Researcher: The target is the haloacid dehalogenase domain protein hydrolase from Ilyobacter.

Target sequence: MKKFDLVIFDLDGTLTDSRVGITKSVSYALDKMGIKPTSLKELEHFIGPPLMDTFMGHYKFSKCDSEKAVNLFRERYSEKGLYENIPFHNINTLLSDLKKSGMKLAVATSKPQHFSEKILDHFLLSQYFDEIIGSSLDNSFSHKNEIIAETLKRFPGISKEKTVMVGDRKFDIEGARENGILSIGVKYGFADPGEIDAACPQFQADNVEDLFKILL

Starting nanobody, numbered sequentially along the chain: QVQLQESGGGLVQPGGSLRLSCAASGFTFSKYFMSWVRQAPGEGREWVSDISSSGDRTYYADSVKGRFTIARDNVKNTLYLLMDSLKSDDTAVYYCARLDIGDSVFQFGYYWGQGTQVTVSS

Modelled complex:
């Protein structure tokens, strides 16, 4: 007997690892500002905090130079970095197994709808999802709780008790709670230390293999 | 300062054609992915089409595929939307848009123009 009828996934940090696109775009900005980082891994501290704060705090840029660096980051990220994602290991197999078990699958992401669809199409993952809901273009729903609410409207025959939200940030867990559904906090994404624990999800997963155990 | 100014809207009969233009300034236009988005009366904004920075990749919503063509001129810093075989359902304000990354890498939004009205009526 399956525990859930509907599984809702976040995109960045849950299905896809966007570290490469972000760190390459930071590296591009730093290079144009005369700084050669030793590795892309050393740039992962840019993931999460405001870009201005990180350029000013870590690299001691003036406000003016930080604005230039942020603009350089945006140039590369919008052109290339948005598509430089890697699916997390075994995500394809997980999604395939969930569909075979008769579950409905959806994406609820803060990323704009059409970019999210393009990324999922690129990795041949879109075929598994019954619905893909991204942020609205006019910001009428752009917070995670609103995106989850919109997603739930697409599945009126499925009870909230049989629905779970899977995400890597506190916003996924809080958004699920606000909608009266269960949550799984994944710890392999972009959460700060202790963030998932403090948000109190019903389940936690250290890796994709743990998702298999929880969902199947 | 990012500025986007649309033009070329108007009243047209069903089956007609129209070309929209968007003059861009305040940023390096040739470096940015650009979009057309429309908003019909009483509805939310609907994505229409995207074009890559070089113009070599284009994307269309199913509702306009085969009828609309997005193009850009990186010398003139101008984005275009050629609309053919117009239907009453195409009536909307059309916005030129540039994707923006907010304060952090996970925040997204668009810079918007002021829009140009397209009305298809018989």
């Amino acid at each position: 007997m399956k525990k859930f009828d509907l599984v809702i996934f976040d995109l960045d940090g849950t299905l896809t690892d966007s570290r490469v696109g972000i760190t390459k775009s930071v590296s591009y900005a730093l290079d144009k500002m005369g700084i050669k980082p030793t590795s892309l891994k050393e740039l992962e501290h840019f993931i999460g905090p405001p870009l201005m704060d990180t350029f000013m705090g870590h690299y001691k840029f003036s406000k003016c130079d930080s604005e230039k660096a942020v603009n350089l980051f945006r140039e590369r990220y919008s052109e290339k970095g948005l598509y430089e994602n890697i699916p997390f290991h075994n995500i394809n197999t997980l999604l395939s197994d969930l569909k075979k078990s008769g579950m409905k699958l959806a994406v609820a992401t803060s990323k704009p709808q059409h970019f999210s669809e393009k990324i999922l199409d690129h990795f041949l993952l879109s075929q598994y999802f019954d619905e893909i809901i991204g942020s609205s273009l006019d910001n009428s729903f752009s917070h995670k709780n609103e995106i989850i609410a919109e997603t739930l409207k697409r599945f009126p025959g499925i009870s909230k008790e049989k629905t779970v939200m899977v995400g890597d940030r506190k916003f996924d867990i809080e958004g699920a709670r606000e909608n009266g559904i269960l949550s799984i906090g994944v710890k392999y994404g972009f959460a700060d230390p202790g963030e998932i624990d403090a948000a109190c999800p019903q389940f936690q997963a250290d890796n994709v293999e743990d998702l298999f155990k929880i969902l199947l | 300062q990012v500025q986007l100014q649309e033009s070329g809207g108007g009243l047209v009969q069903p089956g007609g054609s129209l070309r929209l233009s968007c003059a861009a300034s305040g940023f390096t236009f040739s470096k940015y992915f650009m979009s057309w988005v429309r908003q019909a009366p009483g509805e939310g904004r609907e994505w229409v089409s995207d074009i890559s920075s070089s113009g070599d990749r284009t994307y269309y919503a199913d509702s306009v595929k085969g009828r609309f063509t997005i193009a850009r001129d990186n010398v003139k810093n101008t984005l275009y939307l050629l609309m053919d075989s117009l239907k009453s359902d195409d009536t909307a304000v059309y916005y030129c848009a540039r994707l923006d990354i907010g304060d952090s890498v996970f925040q997204f939004g668009y810079y918007w123009g002021q829009g140009t009205q397209v009305t298809v009526s018989s």

Modeller: All structures and binding effects here are predicted by computation, not measured at the bench.

Researcher: The first edit is S104T in the binder's CDR3, where the serine only grazes target G48, P49 and P50. What happens?

Modeller: Predicted affinity rises, so this mutant becomes the template, the best design so far and the basis for further edits. T104 rests against target P50, and its added methyl group probably offers the proline ring a better nonpolar partner.

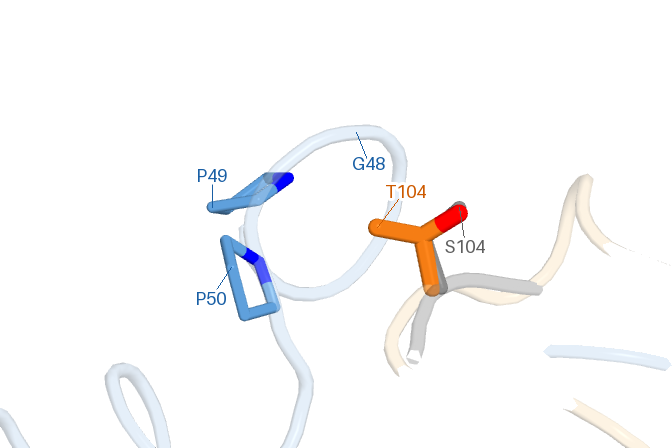
S104T beside target G48, P49 and P50, with the old side chain gray, the new one orange and target residues blue. Only one of the repeated predictions is pictured each time, with dashes for its possible hydrogen bonds; the description keeps to bonds found in a majority of the models.

Researcher: In CDR1, F33 lies against target E79 and F115. How does F33P fare?

Modeller: It gives a large predicted gain and joins S104T in the template. P33 leaves target F115 and sits against S78 and E79, while binder Y32 gains contact with target R74, and binder F106 with target I22. A compact residue that restricts the backbone may help CDR1 settle against this helix.

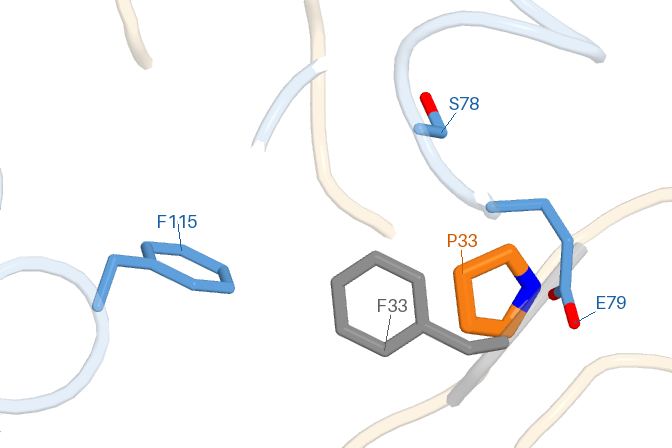
F33P with target S78, E79 and F115.

Researcher: What if P33N replaces that proline, now against target S78 and E79, with a small polar residue?

Modeller: Predicted affinity falls, and proline stays. N33 hydrogen-bonds to the backbone of target S78, and other contacts appear, including a salt bridge from binder D100 to target R74. However, target E79 loses its backbone hydrogen bond with binder S53 and its salt bridge with binder R57, and binder F106 leaves target I22. Those losses seem to outweigh the additions.

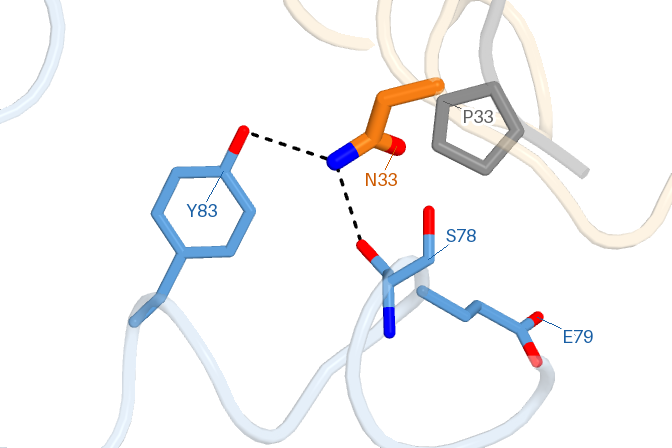
P33N with target S78, E79 and Y83.

Researcher: And P33Q, a longer amide at the same spot?

Modeller: The calculation disfavors it too. Q33 reaches target F115, and binder D100 again pairs with target R74, but the same contacts of binder S53, R57 and F106 disappear. The shared pattern suggests that position 33 influences how neighboring CDR2 meets target E79.

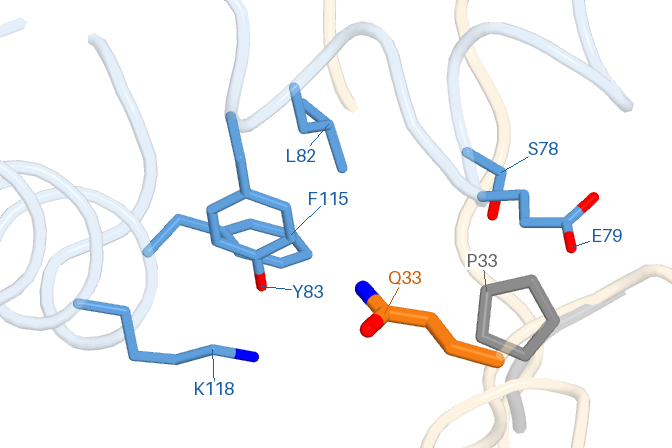
P33Q with nearby target residues, including S78, E79 and F115.

Researcher: Y59 in CDR2 leans on target K118. What does Y59F do?

Modeller: Predicted affinity is essentially unchanged, and the template keeps tyrosine. F59 makes the same contact, so the ring probably does the work, with little help from the hydroxyl.

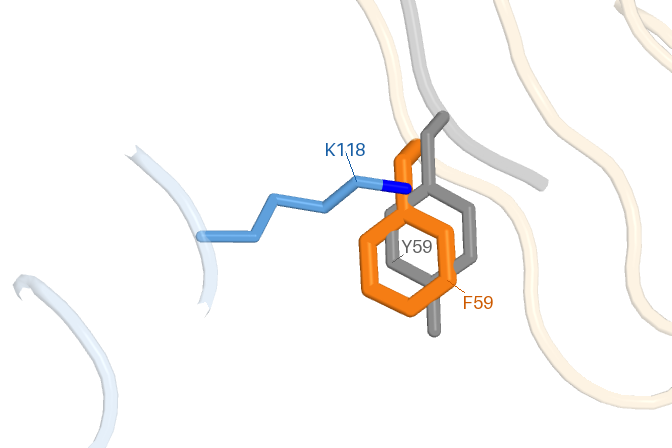
Y59F beside target K118.

Researcher: L99V shortens a CDR3 side chain that touches target F115. What is the result?

Modeller: A predicted loss, so leucine remains. V99 still touches target F115, and the contacts alone do not explain the difference. Valine's shorter reach or its branching near the backbone may make the fit less snug.

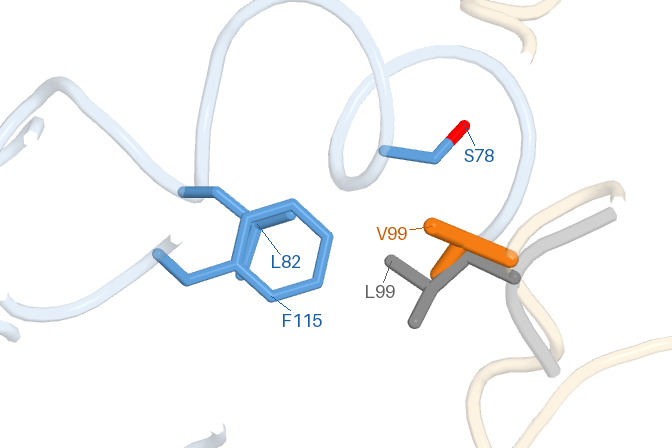
L99V with target S78, L82 and F115.

Researcher: F108 in CDR3 nestles against target L82, K111 and P112. How about F108W?

Modeller: The calculation has no clear preference, and phenylalanine stays. W108 keeps those partners and adds target Y77 and F115, while binder F106 loses target I22. The larger ring's extra contact may be offset by that loss elsewhere in the loop.

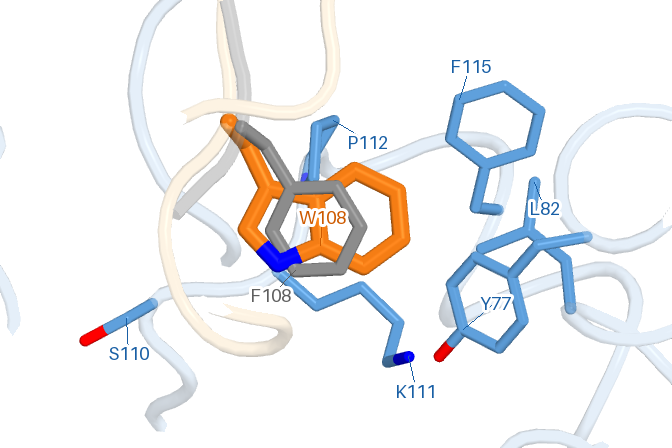
F108W among target Y77, L82, S110, K111, P112 and F115.

Researcher: Back at binder Y59, whose ring meets target K118, what comes of Y59R?

Modeller: Predicted affinity falls sharply, and the edit is dropped. No reliable bound arrangement emerges, so its contacts cannot be described. One plausible cause is that an aromatic ring suits the lysine's neighborhood, whereas arginine brings like charges together.

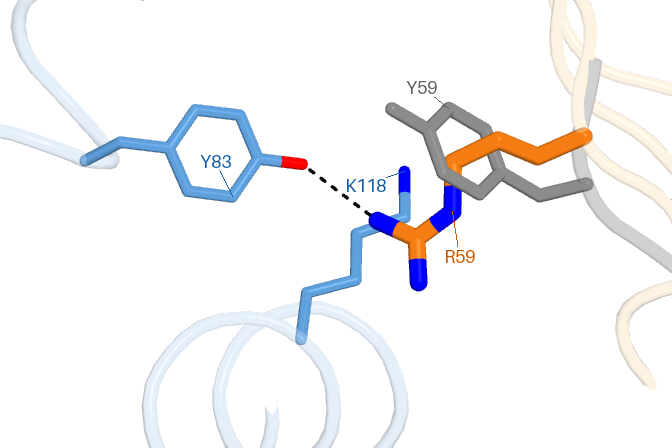
Y59R with target Y83 and K118.

Researcher: D50 in CDR2 forms a salt bridge with that same target lysine. What does D50R bring?

Modeller: A large predicted loss, so aspartate is retained. R50 hydrogen-bonds to the backbone of target S78 and lies against F115, but the salt bridge is gone, and binder Y32 loses target R74. Reversing the charge near target K118 probably costs more than the new contacts return.

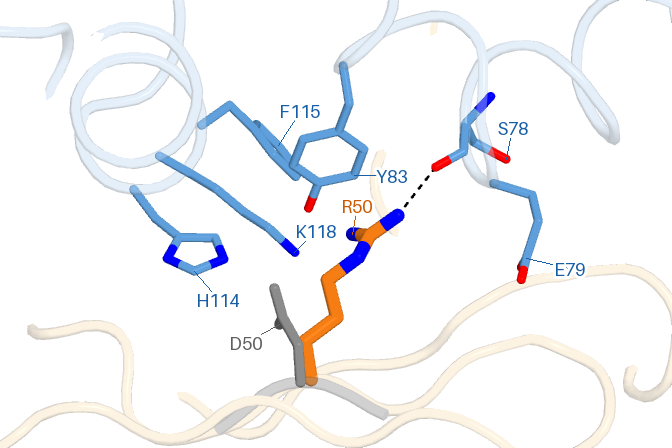
D50R with surrounding target residues, including S78, H114, F115 and K118.

Researcher: D103 in CDR3 shares a backbone-to-backbone hydrogen bond with target L51. Where does D103Y land?

Modeller: It is disfavored by the calculation and set aside. Y103 preserves the backbone bond, but its neighbor T104 comes away from target P50. The bulky ring may shift this stretch of loop, so a side chain can matter even where the contact runs through the backbone.

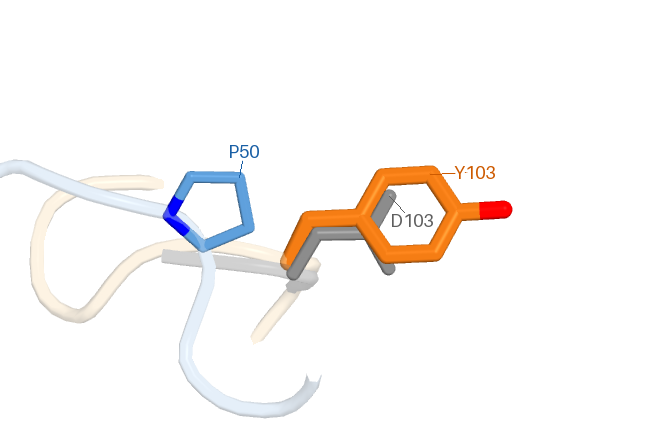
D103Y near target P50.

Researcher: Y32 in CDR1 lies along target R74 and E75. What follows from Y32Q?

Modeller: Predicted affinity falls, and tyrosine stays. Q32 only brushes target E75 and S78. Binder L99 picks up target S78, but binder P33 loses target E79. Glutamine probably cannot replace the broad, flat surface that the ring lays against the helix.

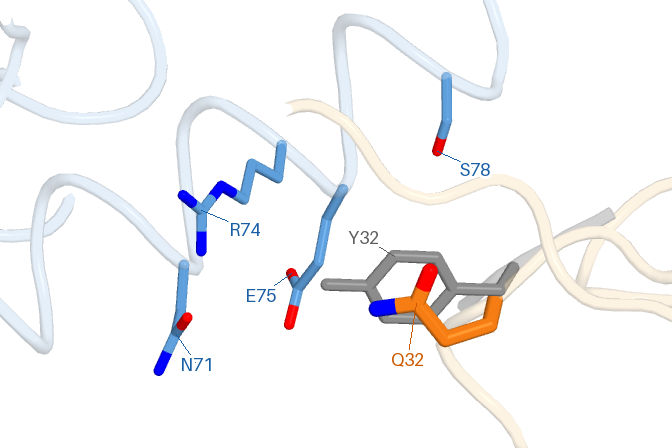
Y32Q with target N71, R74, E75 and S78.

Researcher: And Y32G, which removes the side chain facing target R74 and E75?

Modeller: That is also a predicted loss, leaving the template as it is. G32 makes only glancing contact with target E79, and the contacts of binder L99 and P33 change just as they do with glutamine. This points to the missing ring as the likely common cause.

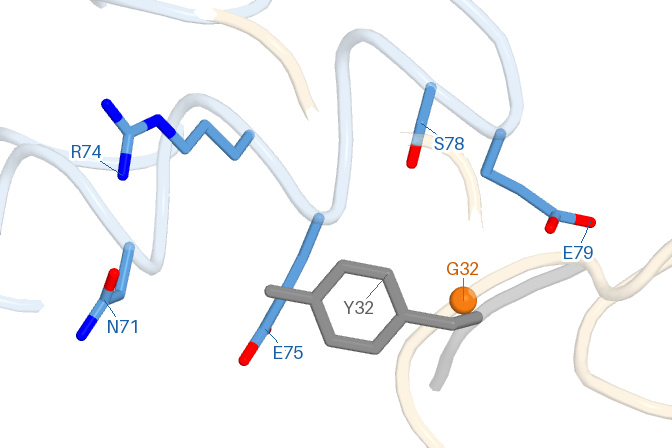
Y32G with target N71, R74, E75, S78 and E79.

Researcher: D100 in CDR3 has no persistent contact with the target in the current template. What does D100A do?

Modeller: The calculation favors it, and it enters the template alongside S104T and F33P. A100 has no lasting target partner either, so the contacts do not explain the result. Possibly alanine avoids the cost of partly burying a charge that lacks a steady partner, or better suits the loop's shape.

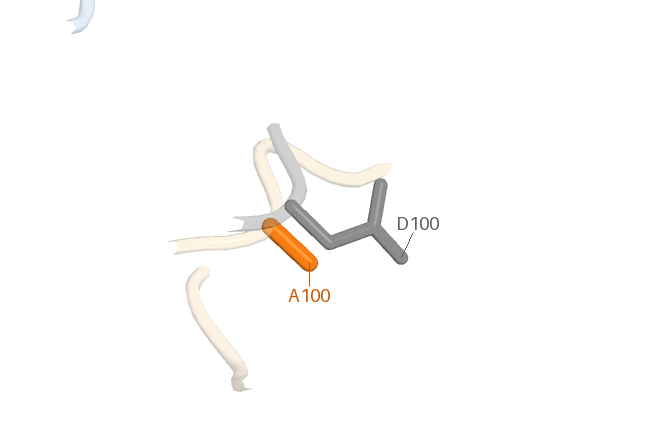
D100A, with no target residue close enough to be drawn.

Researcher: T28 in CDR1 just skims target E75. How does T28S compare?

Modeller: Predicted affinity holds about level, and threonine remains. S28 is just as lightly engaged with target E75, suggesting that the methyl group matters little at this edge of the interface.

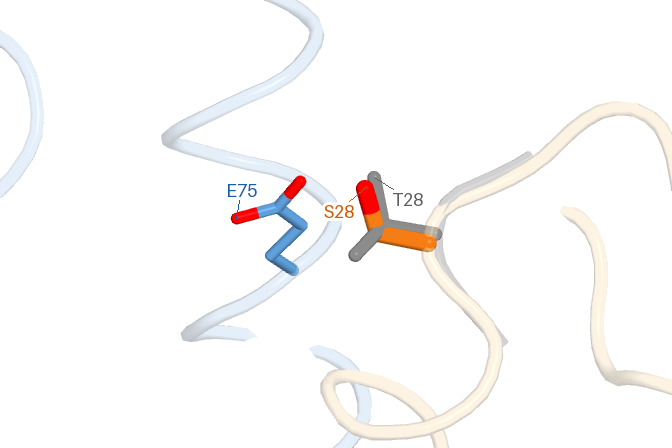
T28S near target E75.

Researcher: Nearby, binder K31 rests on target E75. What about K31R?

Modeller: There is no appreciable predicted change, so lysine stays. R31 keeps the contact with target E75 and adds a hydrogen bond to target Y28. Such a bond may be worth little if it merely replaces bonds to water.

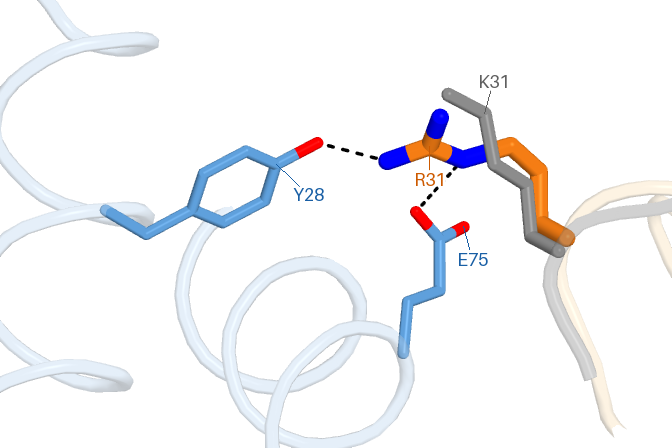
K31R with target Y28 and E75.

Researcher: In this template, binder Y32 touches target R74, E75 and S78. What is the effect of Y32F?

Modeller: It is about neutral in the calculation, and the template keeps tyrosine. F32 holds the same partners. Taken with the glutamine and glycine mutants, this suggests that the ring is the useful part and the hydroxyl is dispensable.

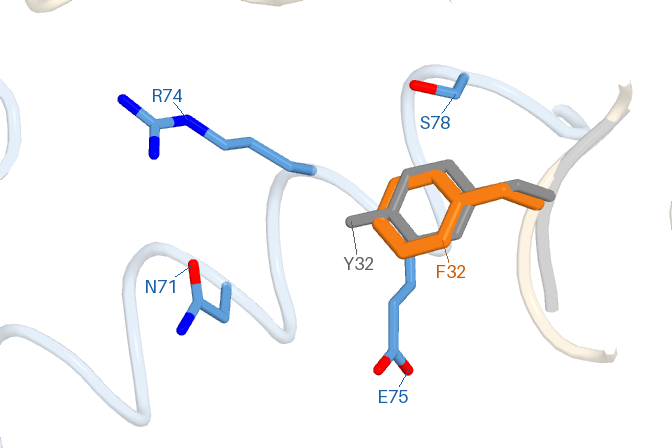
Y32F with target N71, R74, E75 and S78.

Researcher: P33F restores the starting residue where proline meets target S78 and E79. How does it do with D100A present?

Modeller: Predicted affinity falls steeply, and proline is kept. F33 contacts target E79 and Y83, but no longer S78, and binder Y32 loses target R74. This mirrors the earlier F33P result and supports the idea that proline helps seat the neighboring tyrosine.

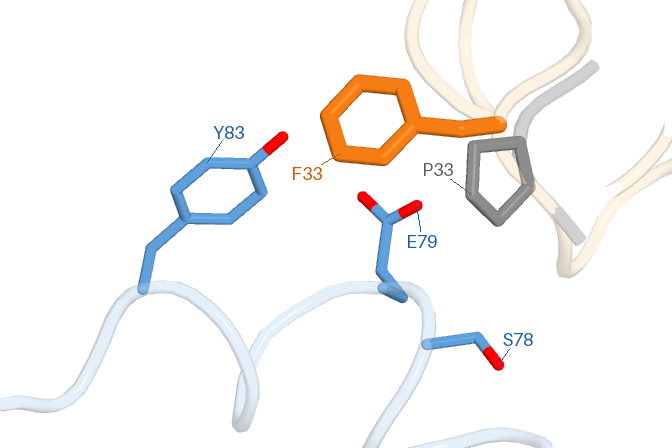
P33F with target S78, E79 and Y83.

Researcher: Binder D50 now hydrogen-bonds to target H114 as well as pairing with K118. What happens with D50G?

Modeller: It is strongly disfavored by the calculation and is not carried forward. The mutant cannot be placed on the target with confidence, so there are no new contacts to interpret. Since both removing and reversing the charge give large predicted losses, the carboxylate is probably an anchor.

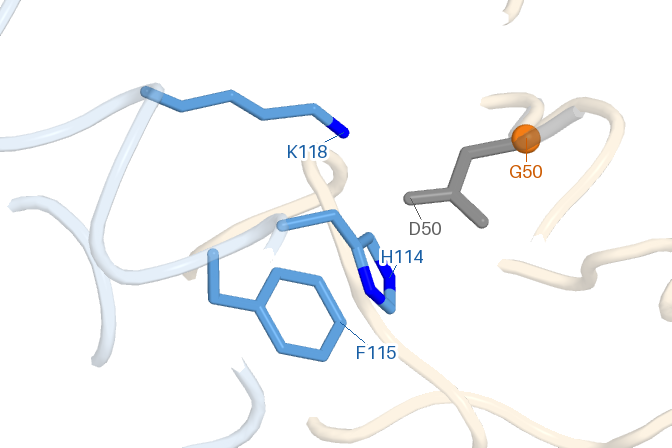
D50G laid onto the template's pose, with target H114, F115 and K118.

Researcher: Which design comes out best overall?

Modeller: The one carrying F33P/D100A/S104T, with a large predicted gain over the start and a confidently modelled interface.

Final sequence: QVQLQESGGGLVQPGGSLRLSCAASGFTFSKYPMSWVRQAPGEGREWVSDISSSGDRTYYADSVKGRFTIARDNVKNTLYLLMDSLKSDDTAVYYCARLAIGDTVFQFGYYWGQGTQVTVSS

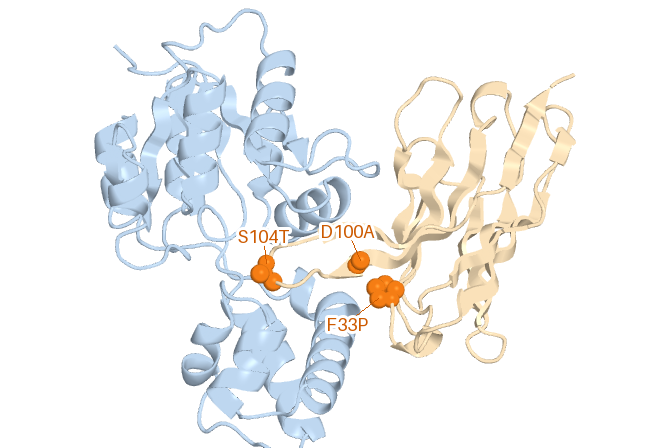
The whole final complex, with the target pale blue, the binder pale orange and the side chains that differ from the start as orange spheres.

Researcher: What does this target want from a binder?

Modeller: Along the target helix bearing R74, E75, S78 and E79, the predictions favor an aromatic ring at binder position 32 and proline at 33, with binder S53 and R57 supplying hydrogen bonds and a salt bridge to target E79. Near target H114 and K118, they favor aspartate at binder position 50 and an aromatic ring at 59.

In CDR3 they prefer leucine at 99 against target L82 and F115, alanine over aspartate at 100, aspartate over tyrosine at 103, and threonine at 104 against target P50. The backbone of binder residues 101 to 103 bonds to target R74 and L51, while binder V105, F106 and F108 cover a largely hydrophobic surface including target I22, F73, Y77 and P112. Either phenylalanine or tryptophan serves at 108. Binder V37, Y110 and W112 gather around target L137, though like V105 and F106 they are untested by edits.

The predictions argue against arginine at binder position 50 or 59, glycine at 50, losing the ring at 32, an amide or phenylalanine at 33, and valine at 99. They favor preserving the fit of neighboring residues over simply adding contacts.